User: The target is a DUF4406 domain-containing protein from Bacteroidota, and the binder is a 74-residue minibinder.

Target sequence: MGTQQKPVKVYIAGKVTGLPIHETTLKFGDAQMKLKAAGFEPINPLQVVNDWHCTWPQAMRKCIAALMTVDAVYVLPCSGNSKGASIEMHLCASLGIPLFATLKGLKDEFKPR

Starting binder: SFKEFFSEMYKLVKNGESDEALRILSKVFGSIDGIILIQLLKNMATLDLDDPEDKKEFKEVFEFLLDFAKFIKQ

How does this design sit?

Model: All structures and outcomes here are computational predictions about the interface, with nothing measured. The binder mainly uses its third and fourth helices. On helix 3, Ile32, Ile35 and Ile36 cover a helical patch around the target's His90 and Ala93, while Gln39 and Asn43 hydrogen-bond to the target's backbone between Leu99 and Thr102. On helix 4, Phe64, Phe68 and Phe71 spread over a surface that includes the target's Val75, Pro77, Ser86 and Met89.

User: Each step is compared with the incumbent, the best design so far. What do Q39V and N43L do?

Model: Together they are predicted to weaken binding greatly, and the binder cannot be placed reliably. Gln39 and Asn43 use their amides to bond with the target's backbone at Leu99, Ala101 and Thr102. Hydrocarbon side chains cannot do that, which probably matters, though neither swap is isolated.

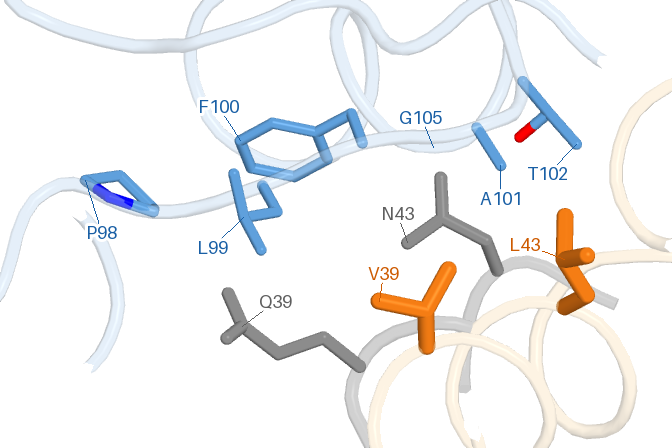
Q39V and N43L overlaid on the earlier pose near the target's Leu99 to Thr102, with old side chains gray, new ones orange and target residues blue. These views use one predicted model apiece and draw its polar contacts as dashes; some don't hold up in repeat predictions, and the text doesn't count them.

User: What about D33E, on helix 3?

Model: This is a better predicted binder and becomes the incumbent. Asp33 hydrogen-bonds to the target's His90; Glu33 keeps that bond and also rests against the histidine. The extra methylene plausibly adds contact without sacrificing the carboxylate.

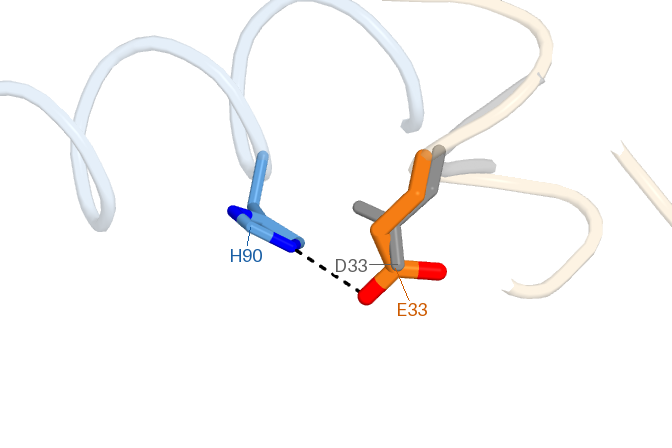
D33E beside the target's His90.

User: And E33Y with F71L?

Model: Predicted binding is weaker. Tyr33 touches the target's His90 without bonding to it, and the binder's Ile36 and Phe68 lose contact with that histidine. On helix 4, Leu71 only grazes the area where Phe71 meets the target's Asn81, Lys83 and Ser86. Either swap could be responsible.

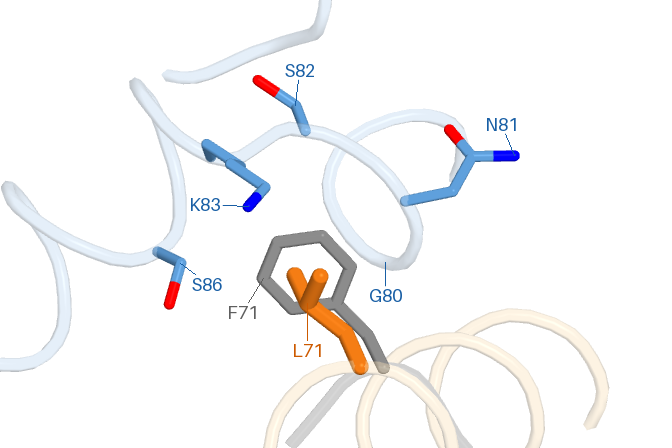
F71L near the target's Asn81, Lys83 and Ser86.

User: How do I36T and E57L fare?

Model: They are predicted to destabilize the complex severely, leaving no dependable arrangement. In the incumbent, Ile36 nestles among the target's Met89, His90, Ala93 and Leu99, and Glu57 on helix 4 touches Thr102. A smaller, polar threonine seems ill suited to that mostly nonpolar patch, but Leu57 may contribute too.

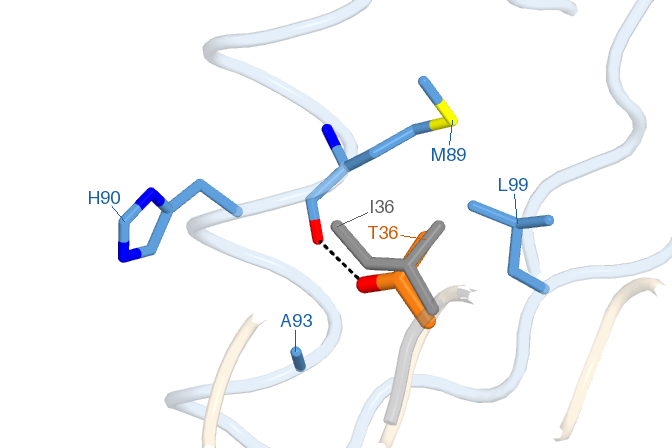
I36T with the target's Met89, His90, Ala93 and Leu99.

User: What happens with L40K?

Model: It is predicted to be very harmful, and the binding orientation becomes uncertain. Leu40, on helix 3, only brushes the target's Ala101, so lost contact explains little. More likely, lysine brings a charge into a sheltered, nonpolar spot.

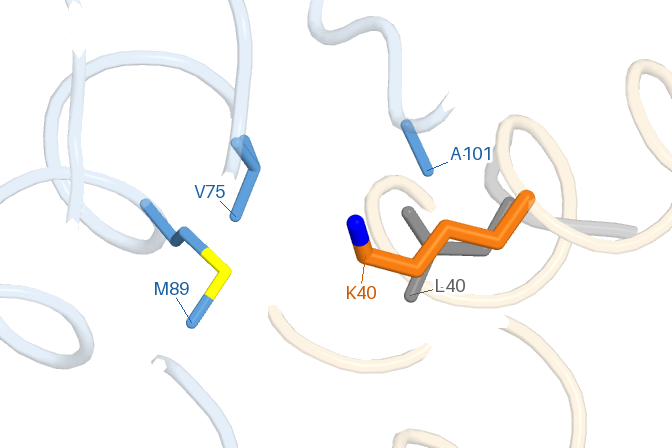
L40K overlaid on the earlier pose near the target's Val75, Met89 and Ala101.

User: What about L47A and E60D?

Model: Predicted binding is about the same, so the incumbent stays. In the loop after helix 3, Ala47 gives up leucine's contact with the target's Thr102, while Asp60 still reaches Pro77. The binder's Asn43 loses a hydrogen bond to Thr102, and Asp54's salt bridge with the target's Lys104 becomes a simple contact. This edge appears forgiving.

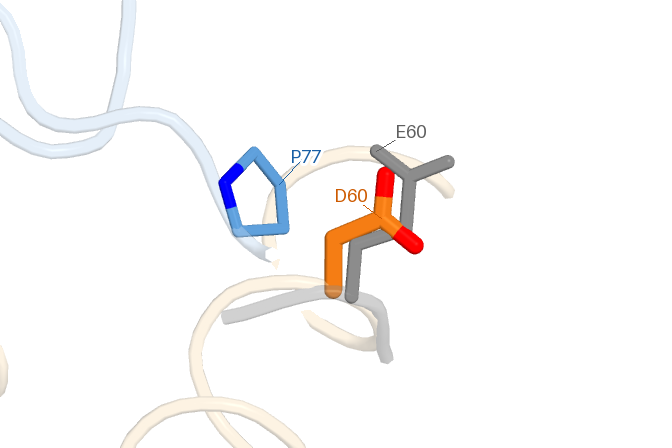
E60D beside the target's Pro77.

User: And F71Y?

Model: It is predicted to be harmless, without earning a place. Tyr71 keeps phenylalanine's contacts with the target's Asn81 and Ser86 but drops Lys83. The added hydroxyl finds no bonding partner on the target, and the two rings seem to serve equally well.

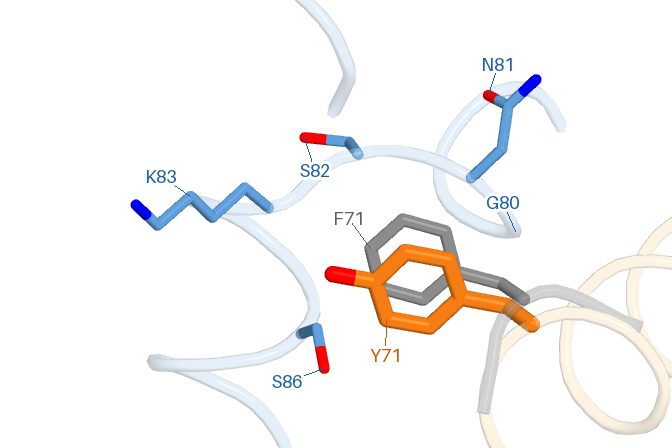
F71Y near the target's Asn81, Lys83 and Ser86.

User: What comes of I32L with L40I?

Model: The pair is predicted to strengthen binding, and both carry forward. Leu32 adds the target's Ala93 to its existing neighbours His90 and Ser94, and Ile40 firms up the faint contact with Ala101. The binder's Asn43 trades hydrogen bonding to Thr102 for simple contact. Moving a side-chain branch preserves size and hydrophobicity, so the gain probably reflects fit at one or both sites.

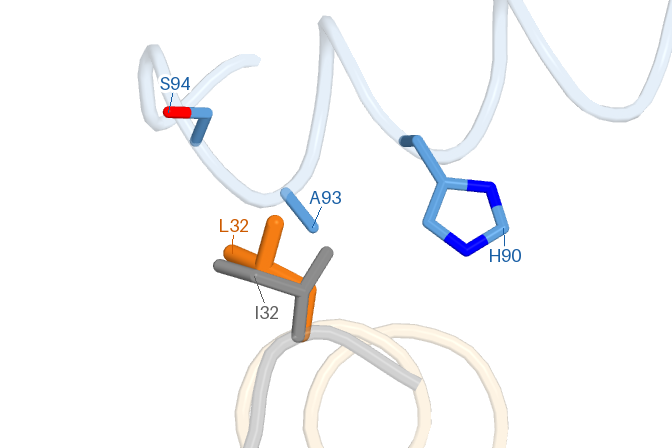
I32L with the target's His90, Ala93 and Ser94.

User: How about L47I and F64Y?

Model: This is a much poorer predicted binder. Ile47 still touches the target's Thr102, but Tyr64 loses phenylalanine's contact with Met89. The binder's Ile40 and Asn43 lose contacts too, and Asp54 loses its salt bridge. A hydroxyl may sit badly near the target's Val75 and Met89, though Ile47 cannot be excluded.

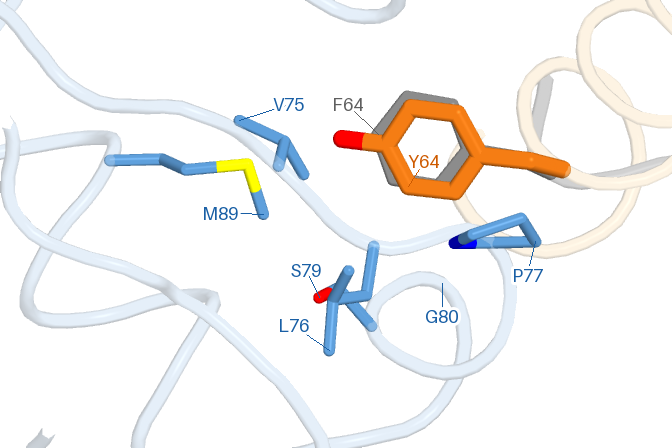
F64Y among the target's Val75, Pro77, Gly80 and Met89.

User: What do E33S and N43T give?

Model: They are predicted to weaken binding. Ser33 still hydrogen-bonds to the target's His90, but it no longer lies against it, and neither does the binder's Leu32. Thr43 keeps the bond to Ala101's backbone and adds one from its own backbone to Thr102. Thinner coverage of His90 may be the cost, or threonine's branched shape.

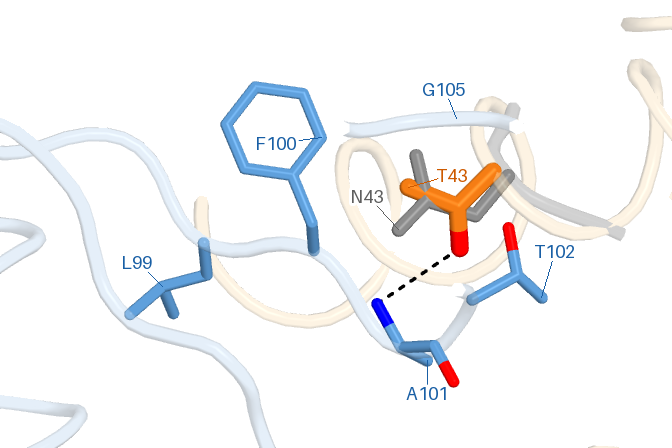
N43T near the target's Phe100, Ala101 and Thr102.

User: And N43S with F64L?

Model: Predicted binding is stronger, making this the incumbent. Ser43 retains the hydrogen bond to the target's Ala101 backbone, rests against that residue instead of Phe100, and bonds through its own backbone to Thr102. The binder's Thr46 gains bonds to Thr102 and the Gly105 backbone. Leu64 keeps the target's Val75, Pro77 and Ser79 while releasing Gly80 and Met89. Smaller side chains may let the helices settle closer, although the credit cannot be divided.

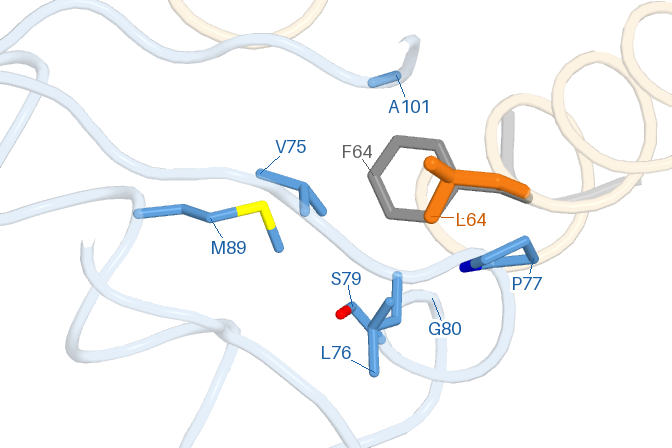
F64L with the target's Val75, Pro77, Ser79 and Met89.

User: What about K27E and K55F?

Model: They are predicted to be neutral and are not kept. These positions, on helices 2 and 4, make no lasting contact with the target before or after, which probably explains why a reversed charge and a new ring matter so little.

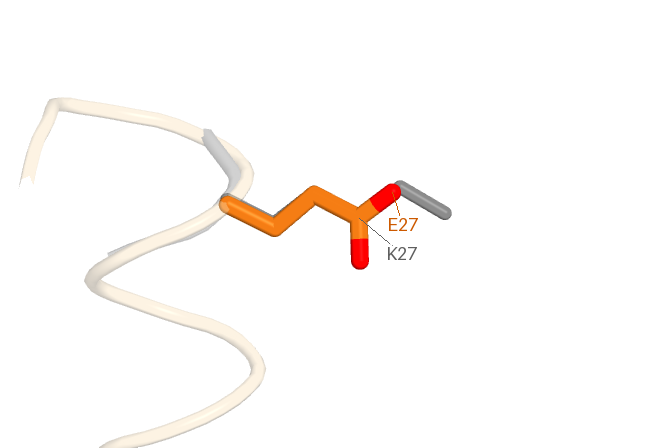
K27E, with no target residue close enough to be drawn.

User: What does S43V do?

Model: Valine is predicted to destabilize the complex markedly. It touches the target's Phe100 and Thr102, but position 43's hydrogen bonds disappear, as do those Thr46 makes to Thr102 and Gly105. Since this swap stands alone, it is good evidence that a hydrogen-bonding side chain belongs here, though valine's extra bulk may also interfere.

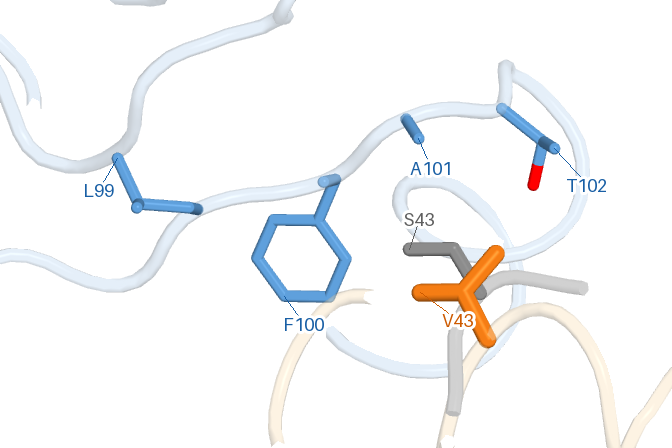
S43V near the target's Phe100, Ala101 and Thr102.

User: And D67K, on helix 4?

Model: Predicted binding is essentially unchanged, and Asp67 stays. Both side chains touch the target's Gly80, and the binder's Phe68 picks up Ser86. Neither forms a salt bridge with the target, so charge seems unimportant here.

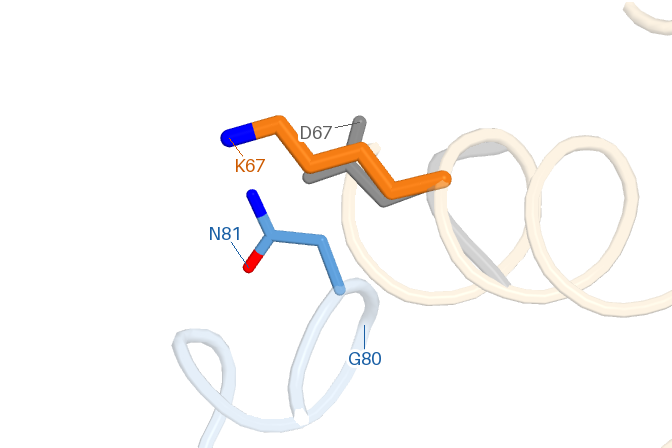
D67K beside the target's Gly80 and Asn81.

User: How do I35A and S43L turn out?

Model: Predicted binding is far weaker, with no trustworthy placement of the binder. Alanine shortens the side chain that covers the target's Ala93, and leucine removes the hydroxyl that bonds to Ala101's backbone. The result echoes Val43, but Ala35 may share the blame.

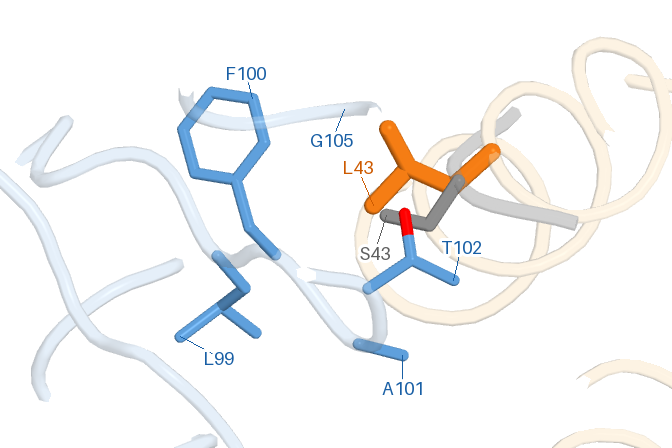
S43L near the target's Phe100, Ala101 and Thr102.

User: What about S43D with L64F?

Model: That is a poorer predicted binder. Asp43 hydrogen-bonds to the target's Ala101 and Thr102, and Phe64 regains Gly80 and Met89. However, the binder's Thr46 loses its bonds to Thr102 and Gly105, and Phe68 loses a backbone bond to Gly80. Larger side chains may gain local contacts while holding their neighbours away.

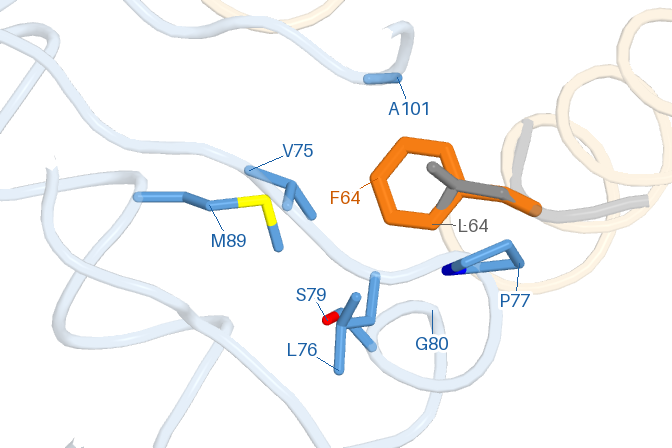
L64F among the target's Val75, Pro77, Gly80 and Met89.

User: And L32S with L64Y?

Model: The combination is predicted to be harmful. Ser32 merely skims the target's His90, Ala93 and Ser94, which leucine covers. Tyr64 exchanges Ser79 for Gly80 and Asn81, forming a backbone bond to the latter. Meanwhile, the binder's Ile36 leaves Leu99, Val61 leaves Ala101, and Phe68 loses its Gly80 bond. Lost nonpolar cover and a shifted fit could both contribute.

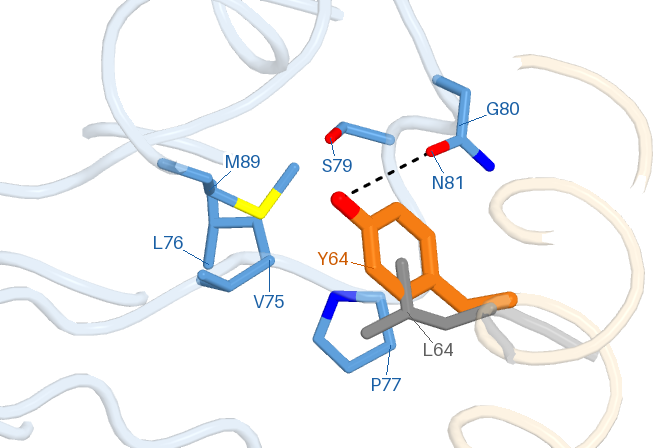
L64Y near the target's Val75, Pro77, Gly80 and Asn81.

User: What is the effect of I35P and L64A?

Model: They are predicted to weaken binding sharply. Pro35 loses the target's Ala93, and Ala64 retains only Pro77. The binder's Gln39 no longer bonds to Leu99, and Val61 parts from Ala101. Proline lacks the backbone NH a helix relies on and may distort helix 3, while alanine probably leaves a gap.

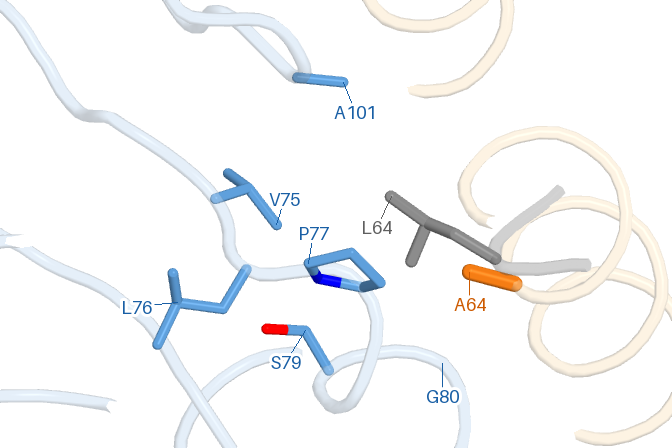
L64A near the target's Val75, Pro77 and Ser79.

User: How about I40V and E57R?

Model: Predicted binding hardly moves, so neither is kept. Val40 has only a faint hold on the target's Ala101. Arg57 leaves Thr102, touches Pro77, and hydrogen-bonds to Tyr74 and the Ala101 backbone, while the binder's Leu64 shifts from Ser79 to Gly80. Gains and losses may cancel, or both swaps may matter little.

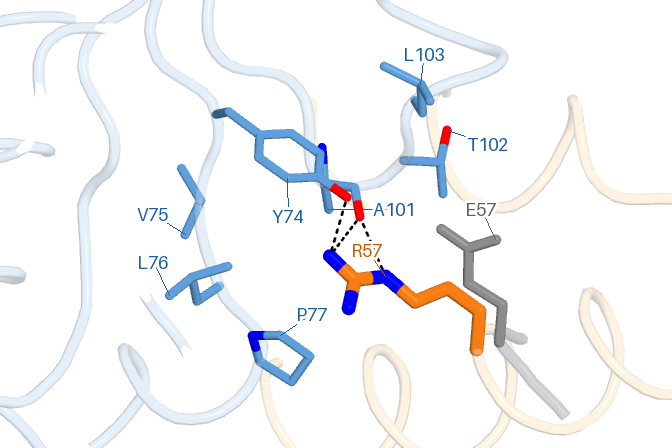
E57R with the target's Tyr74, Pro77, Ala101 and Thr102.

User: Which design is best overall?

Model: The incumbent carrying I32L, D33E, L40I, N43S and F64L. It is a far better predicted binder than the start, and its interface is modelled with confidence.

Final binder: SFKEFFSEMYKLVKNGESDEALRILSKVFGSLEGIILIQILKSMATLDLDDPEDKKEFKEVFELLLDFAKFIKQ

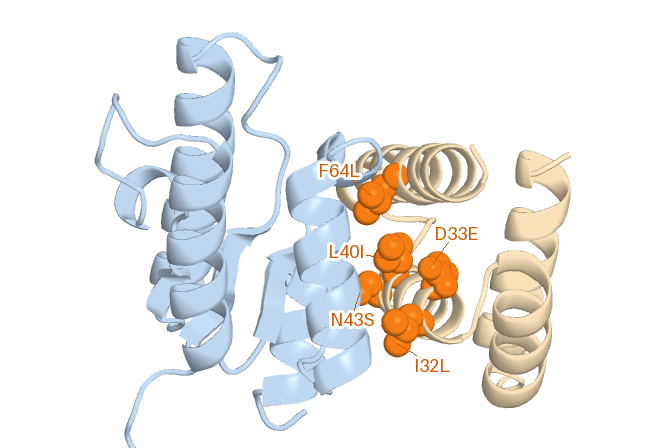
The final complex, with the target pale blue, the binder pale orange and side chains that differ from the start as orange spheres.

User: What does this target want from a binder?

Model: The predictions favor nonpolar cover around the target's Met89, His90 and Ala93, supplied by the binder's Leu32, Ile35, Ile36 and Phe68, with Glu33 both touching and bonding to His90. Along the target's Leu99 to Gly105, they favor hydrogen bonds from Gln39, a compact Ser43 and Thr46, with a hydrophobic residue at 40. On helix 4, they favor a medium-sized leucine at 64, against the target's Val75 and Pro77, and an aromatic ring at 71. Binder positions 27, 55, 60 and 67 appear tolerant.

The clearest things to avoid are lysine at 40 and a hydrophobic side chain at 43. Judging only from paired swaps, the predictions also disfavor small or polar residues at 32, 35 and 36, proline within helix 3, and tyrosine or alanine at 64.